# A minibinder against a plasmid stabilization protein

The binder covers a mostly helical surface of its target, a plasmid stabilization protein, along with the edge of a neighboring strand. Aromatic and aliphatic side chains fill the middle of this surface, and polar ones line its rim.

Target sequence: MAKEIKWSPRAMKGLEEICNFISQDSPHYSAVFAKRIFSIIQGIPDFPYAGRMVPEYGIGNLREKLYQDYRIVYRIKKDAIEIAAITHGARILKDIR

Starting binder, 83 residues: NPNEAVNVDLDVAKEVILLLIRMRNLLREYRRKKAAGEPIDEEEFERKKEELLKEYDDLKRDNPFLFEPHGPDPELYKELKNA

This is the structural model for those sequences.
């Protein structure tokens, strides 16, 4: 049942942007934050449907985990968990389906 | 396609993100010291810069599809290289 984790360029860029924002005041914490995000993602394949449905779309295979005020958005596919976006919770997700 | 998932091992994705964090922190600290008029060990900066850019180049060589057509934050690479 361990699905493979794949990454979109959008998710990579989103995580990078958040870490850049954090590092402006807390350079060390930026790395700690990134490591925590990867730890959460590593656990997604164990319980893929435990994340809530993304409220913007209401699609059963488009899920999210929340960490602090950030959203880790992923798609559940037959053979993979696709990390689709990582963004601040105040942002509206567009063009992700 | 920024939404199309690519086959990137989780450990590689983590290595890329942590590298970008180190590159940005080095550049930000250098720029802060320049702006503040604080002393800078320019040889140490150049050595750290070259090390990080080599790590980036190695990751790009080993994971080309993650870096094509554009690597993660290609502007950061250029800004650091040109600092």
């Amino acid at each position: 049942m361990a699905k493979e984790i794949k990454w979109s360029p959008r998710a990579m860029k989103g995580l990078e942007e958040i870490c850049n924002f954090i590092s402006q005041d807390s350079p060390h914490y930026s790395a700690v934050f990134a490591k925590r995000i990867f730890s959460i993602i590593q656990g997604i394949p164990d319980f893929p449907y435990a994340g809530r449905m993304v409220p913007e779309y209401g699609i059963g295979n488009l899920r999210e985990k929340l960490y602090q005020d950030y959203r880790i958005v992923y798609r559940i596919k037959k053979d993979a968990i696709e990390i689709a976006a990582i963004t601040h919770g105040a942002r509206i997700l567009k063009d992700i389906r | 396609n920024p939404n199309e998932a690519v086959n990137v091992d989780l450990d590689v994705a983590k290595e890329v993100i942590l590298l970008l964090i180190r590159m940005r922190n080095l550049l930000r600290e250098y720029r802060r010291k320049k702006a503040a008029g604080e002393p800078i060990d320019e040889e140490e900066f150049e050595r750290k810069k070259e090390e990080l850019l080599k790590e980036y180049d190695d990751l790009k060589r080993d994971n080309p599809f993650l870096f094509e057509p554009h690597g993660p934050d290609p502007e950061l690479y250029k800004e650091l290289k040109n600092a």

The binder's N-terminal loop makes backbone hydrogen bonds with target W7 and R10. Its first helix crosses target W7, M12, L15 and F38 and runs on toward S23 and P27, while a later binder loop lies by target E16.

All structures and outcomes here are computed predictions, with nothing measured at the bench. Each variant is built on and compared with the reference, the best design so far.

## The N-terminal loop

Variant 1 is V6->W, at a valine whose backbone hydrogen-bonds to that of target W7. Under this mutation, predicted binding is essentially unaffected, and the reference stays. The tryptophan keeps the bond and adds packing against target S8 and P9, which suggests that the backbone does the main work here.

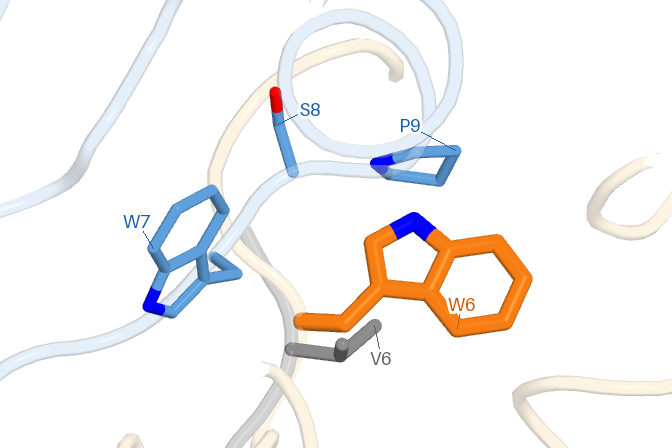
V6->W beside target W7, S8 and P9, with the old side chain in gray, the new one in orange and target residues in blue. Throughout, dashed lines are the polar contacts of just the one model drawn; only those that persist from model to model count as bonds in the text.

Variant 2, P2->E, replaces a proline that shares a backbone hydrogen bond with target R10. The variant is predicted to engage the target about as strongly as the reference, so P2 stays. The glutamate makes no lasting contact, so the bond at this tip seems dispensable.

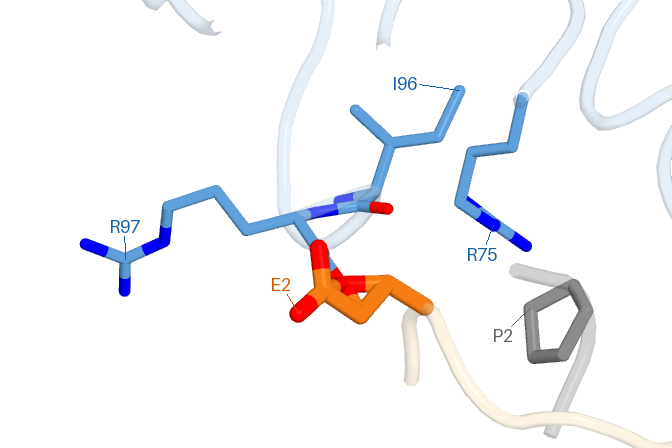
P2->E, with the old binder laid onto the new pose and target R75, I96 and R97 drawn.

## The first helix and the segment near target E16

Variant 3 is L10->T, in the first helix, where leucine rests against target W7, F38 and Q42. Predicted binding improves, and T10 enters the reference. Threonine still meets target F38 and Q42 and now hydrogen-bonds to W7. A small side chain with a hydroxyl probably suits this partly polar site better than a purely hydrophobic one.

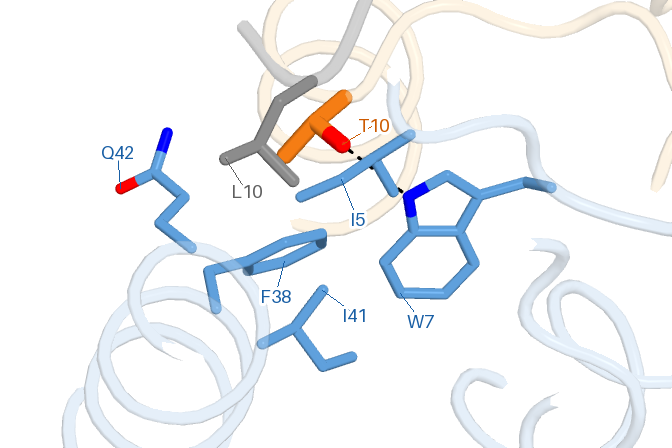
L10->T among target I5, W7, F38, I41 and Q42.

Variant 4 combines E4->V and R28->M. Loop residue E4 grazes target P9, while R28, in the first helix, hydrogen-bonds to target N20 and S23 and lies against S23 and Q24. The binder is expected to gain affinity, and both mutations carry forward.

Each new side chain only brushes the target, V4 at S8 and P9, and M28 at S23 and Q24. Binder N25 gains a hydrogen bond to target S23, and binder A13 loses touch with target F38. These contacts do not readily explain the gain or assign it to either mutation.

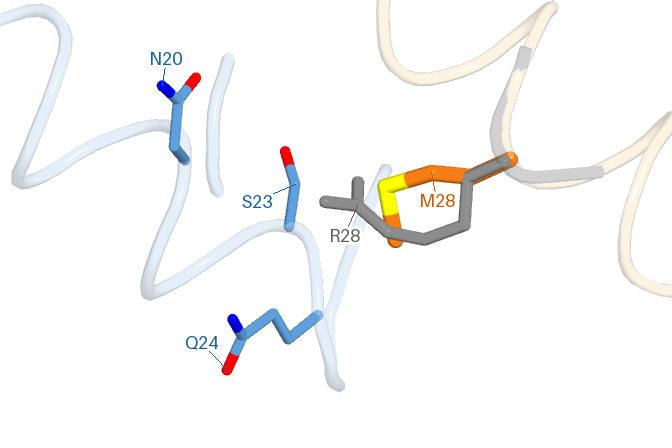
R28->M beside target N20, S23 and Q24.

Variant 5 reverses two charges with K14->D and D73->K. In the first helix, K14 leans on target F38; loop residue D73 sits against the like-charged target E16. Under this pair, predicted binding is far worse, and neither is kept. The complex has no reliable pose from which to read contacts. Aspartate may be a poor neighbor for target F38, but the two effects cannot be separated.

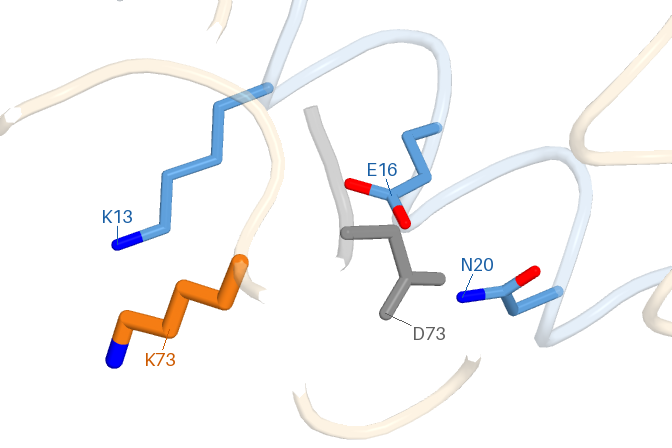
D73->K with target K13, E16 and N20.

Variant 6 makes A13->L and I17->Q, a turn apart on the first helix. A13 touches target W7 and M12, and I17 touches target M12, L15, E16 and F38. The variant is predicted to engage the target more strongly and becomes the reference.

L13 extends to target F38, while Q17 keeps the isoleucine's partners except M12. Binder T10 picks up target W7, binder D11 hydrogen-bonds to target Q42, and binder H70 meets target P9. Binder V8 loses a backbone bond to target W7, and binder V16 leaves target M12. Leucine plausibly fills the hydrophobic patch better than alanine, although neither mutation is tested alone.

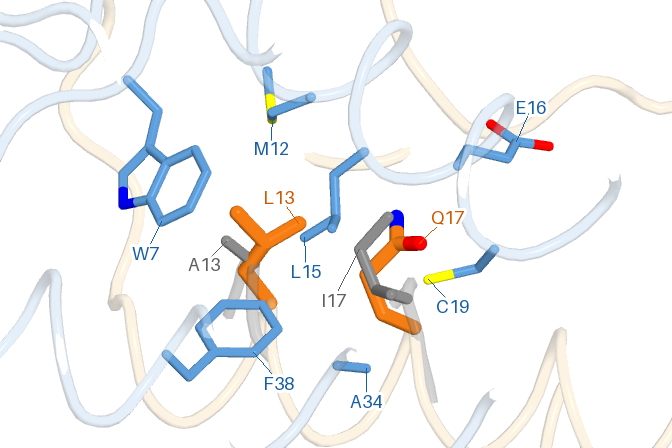
A13->L and I17->Q with target W7, M12, L15, E16, C19, A34 and F38.

Variant 7 is P69->V, at a third-helix proline with no persistent target contact. Modelled binding improves, and V69 is carried forward. The valine only skims target P9 and M12, but neighboring H70 trades target P9 for packing on M12 and a hydrogen bond to E16. Binder Q17 shifts from target E16 to C19. The benefit may be indirect, with removal of proline's backbone constraint letting H70 settle.

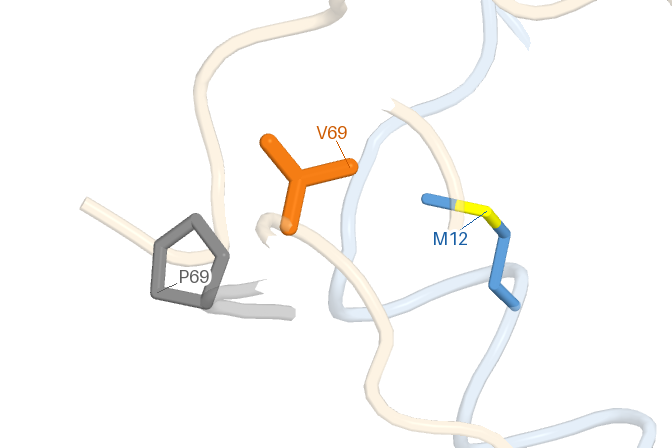
P69->V near target M12.

Variant 8, K14->L, replaces the lysine lying on target F38. Predicted affinity is on a par with the reference, which keeps K14. Leucine touches target A34, K35 and F38, but binder Q17 loses target L15 and F38, so the changes in packing may cancel.

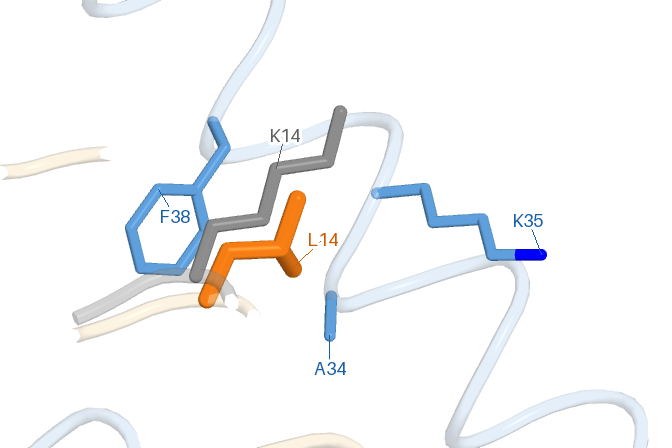
K14->L beside target A34, K35 and F38.

Variant 9 is D73->K alone. In this reference, the aspartate hydrogen-bonds to target N20 and lies against target E16, bonding to it through the backbone despite their like charges. Under this mutation, computed binding is worse, and D73 stays.

Lysine scarcely reaches target E16. Both hydrogen bonds disappear, as does the one from binder H70 to target E16. The local bonding geometry apparently matters more than an opposite charge.

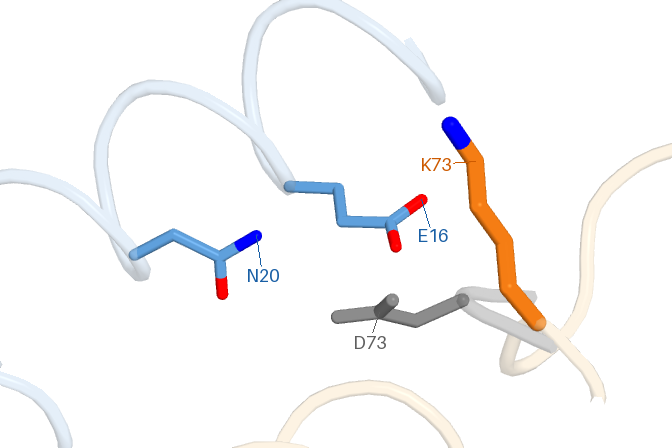
D73->K beside target E16 and N20.

Variant 10 is L13->Y, where leucine contacts target W7, M12 and F38. The variant is predicted to engage the target less strongly than the reference and is dropped. Tyrosine adds target L15 and a hydrogen bond to the backbone of target M12. However, binder Q17 loses target L15 and C19, and binder L20 loses target E16. The larger ring probably keeps the rest of the helix from seating closely.

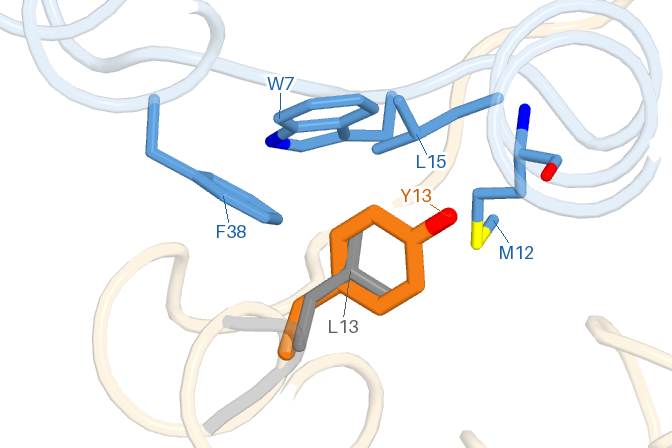
L13->Y among target W7, M12, L15 and F38.

Variant 11 pairs L66->F in the third helix with P72->H in the following loop. L66 lightly touches target M12, and P72 does the same at target E16. Predicted binding falls sharply, and the reference stands.

F66 has no stable target contact, and H72 only grazes target M12. Binder N3 and N25 gain hydrogen bonds, but Q17 and L20 lose the same packing as in variant 10. A disturbed first helix may again be responsible, though neither mutation can be singled out.

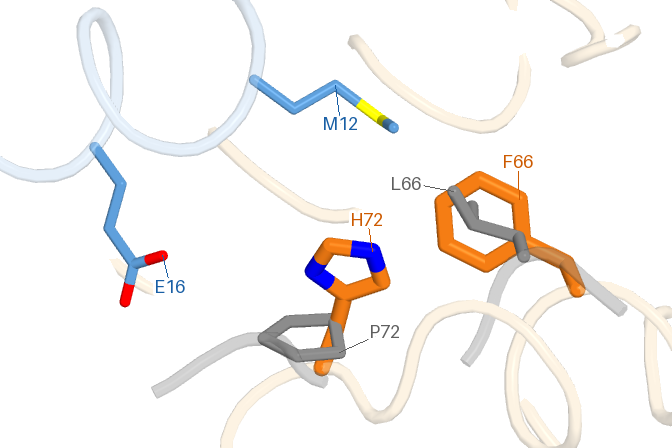
L66->F and P72->H with target M12 and E16.

## Around target W7

Variant 12 is V4->T, at a loop valine in glancing contact with target W7, S8 and P9. Expected affinity is level with the reference, and V4 stays. The similarly shaped threonine skims the same residues, and its hydroxyl appears to find no partner on the target.

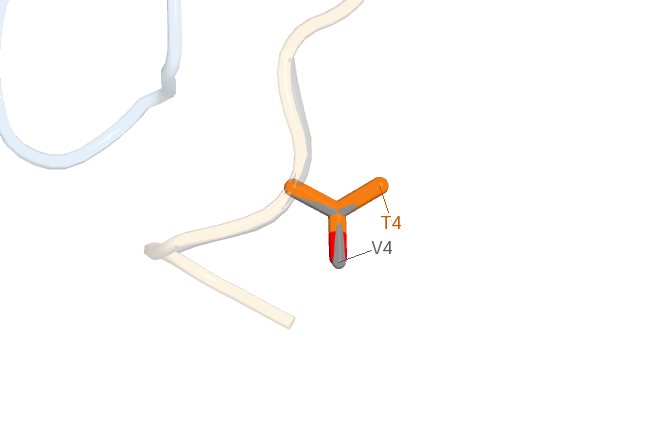
V4->T, with no target residue close enough to draw.

Variant 13 combines V6->P and T10->W. V6 pairs with the backbone of target W7, while T10 hydrogen-bonds to that residue and nestles among target W7, F38 and Q42. Under these mutations, predicted binding is far worse, and both are discarded.

No dependable pose emerges. Either change could be responsible: proline lacks the amide hydrogen used in backbone pairing, and tryptophan may be too bulky for the threonine's site.

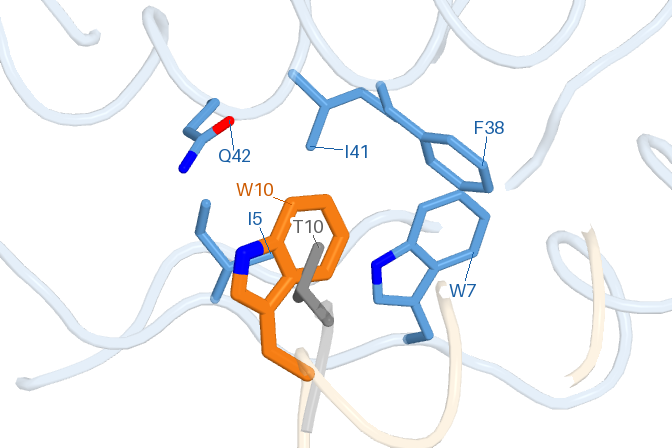
T10->W with target I5, W7, F38, I41 and Q42.

Variant 14, V4->L, enlarges the valine that brushes target W7, S8 and P9. The variant is modelled to engage the target about as strongly as the reference and is not adopted. Leucine makes the same faint contacts, consistent with a side chain largely outside the interface.

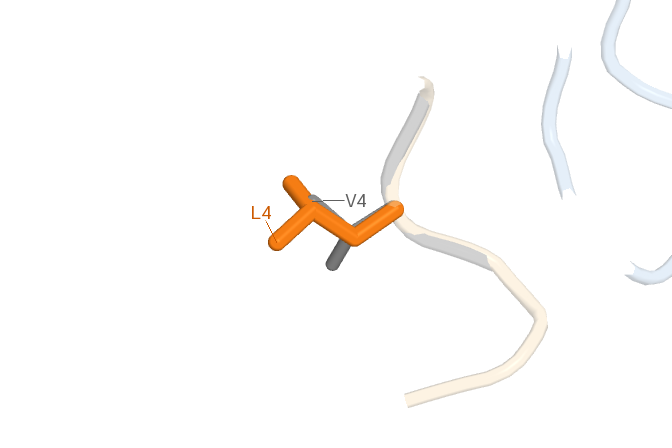
V4->L, with no target residue near enough to be shown.

## The edges of the interface

Variant 15 makes L18->F and L66->Q. L18, in the first helix, rests on target A31 and K35, and L66 just reaches target M12. Predicted binding is reduced, so both leucines stay. F18 adds target A34, while Q66 holds no contact with the target. The ring may fit poorly, or glutamine may weaken the binder's own packing; the contacts do not settle the cause.

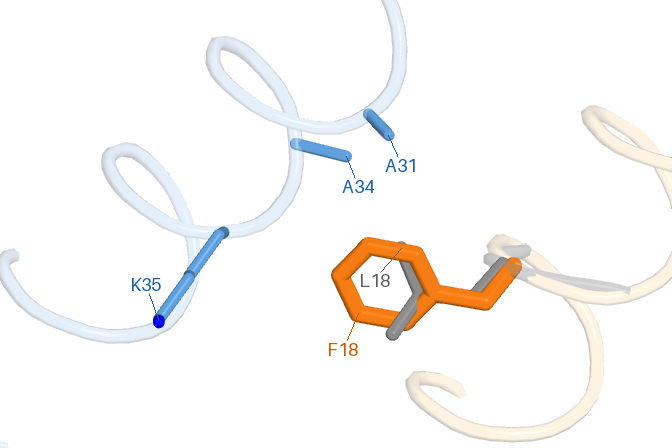
L18->F beside target A31, A34 and K35.

Variant 16 combines N25->E and L66->F. First-helix N25 lies against target P27 and hydrogen-bonds to its backbone, and L66 grazes target M12. The binder is expected to match the reference in affinity, and neither mutation is kept.

E25 retains the packing without the bond, binder I21 and M28 gain contact with target P27, and F66 brushes target M12. Tolerance of F66 here points toward P72->H, or its combination with F66, as the problem in variant 11.

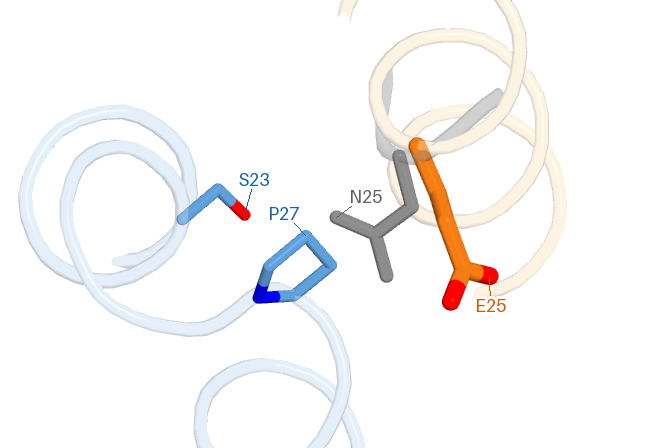
N25->E near target S23 and P27.

Variant 17 is P2->W with K14->I. P2 has its backbone bond to target R10, and K14 rests on target F38. Under this pair, predicted binding is about the same, and the reference is retained.

W2 keeps the bond and spreads over target P9, R10 and K13, while I14 still meets target F38. Binder T10 loses its packing with target W7, and binder N25 its bond to target P27, perhaps offsetting the added surface.

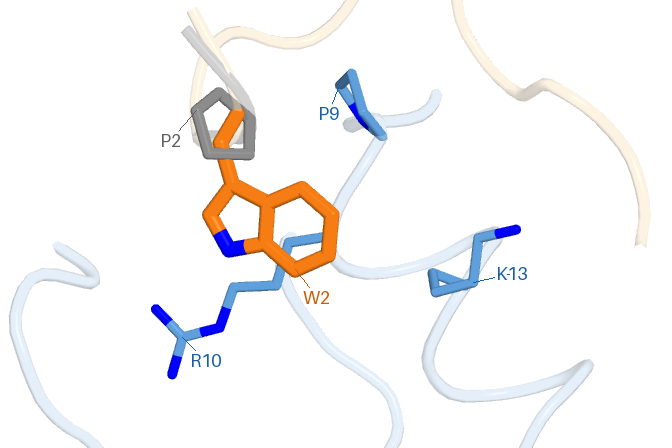
P2->W beside target P9, R10 and K13.

Variant 18 is M28->L, at a methionine that now sits against target S23 and Q24. The variant is predicted to engage the target about as strongly as the reference, so M28 stays. Leucine covers the same two residues, suggesting that either medium-sized nonpolar side chain serves.

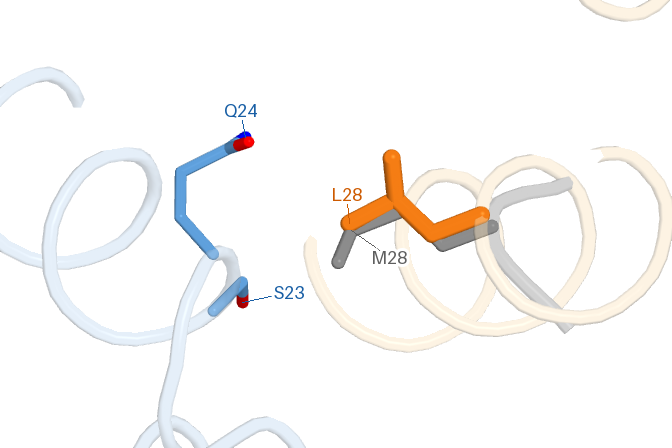
M28->L beside target S23 and Q24.

Variant 19, D73->G, removes the side chain that lies against target E16 and hydrogen-bonds to target N20. Computed binding is essentially unchanged, and the reference stays. Glycine preserves the backbone bond to target E16, and binder H70 gains packing there. Set against the lysine variant, this suggests that the backbone bond matters more than the aspartate side chain.

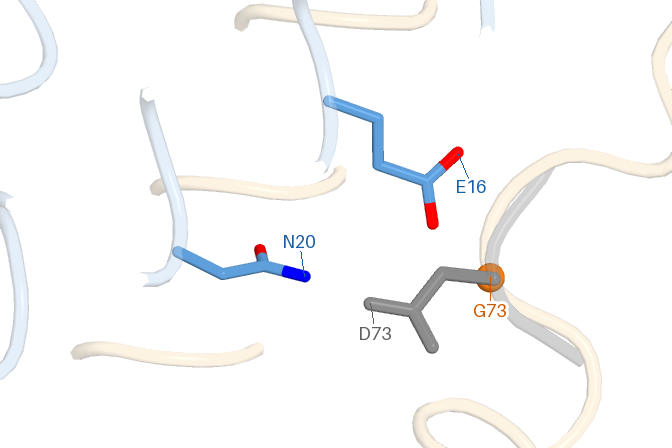
D73->G with target E16 and N20.

## The whole interface

The best design is variant 7, which carries E4->V, L10->T, A13->L, I17->Q, R28->M and P69->V. Its predicted binding is far better than that of the starting binder, and its interface is modelled with confidence.

Final sequence: NPNVAVNVDTDVLKEVQLLLIRMRNLLMEYRRKKAAGEPIDEEEFERKKEELLKEYDDLKRDNPFLFEVHGPDPELYKELKNA

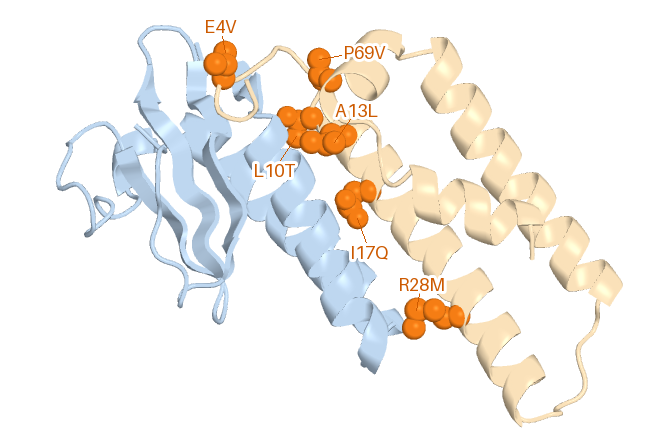
The final complex, with the target in pale blue, the binder in pale orange and side chains that differ from the start as orange spheres.

The predictions favor a binder whose first helix sits closely on target W7, M12, L15 and F38. On that helix, they prefer a small hydrogen-bonding threonine at position 10 and leucine at 13, the latter introduced together with glutamine at 17. Position 14 accepts lysine, leucine or isoleucine, all of which offer aliphatic surface to target F38. Binder L18, L20, I21 and R24 continue the contact strip, and methionine or leucine serves at 28.

On either side, the models favor backbone hydrogen bonds, from binder position 6 to target W7 and from binder position 73 to target E16. They also prefer valine to proline at binder position 69, with H70 against target M12 and E16. Extra side-chain contact at binder positions 2 and 6 brings no predicted benefit, and valine, threonine and leucine are interchangeable at 4.

The clearest binder residues to avoid are tyrosine at 13 and lysine at 73, each unfavorable alone. Aspartate at 14, proline at 6, tryptophan at 10, histidine at 72, phenylalanine at 18 and glutamine at 66 are suspect, but the predictions against them come only from paired mutations.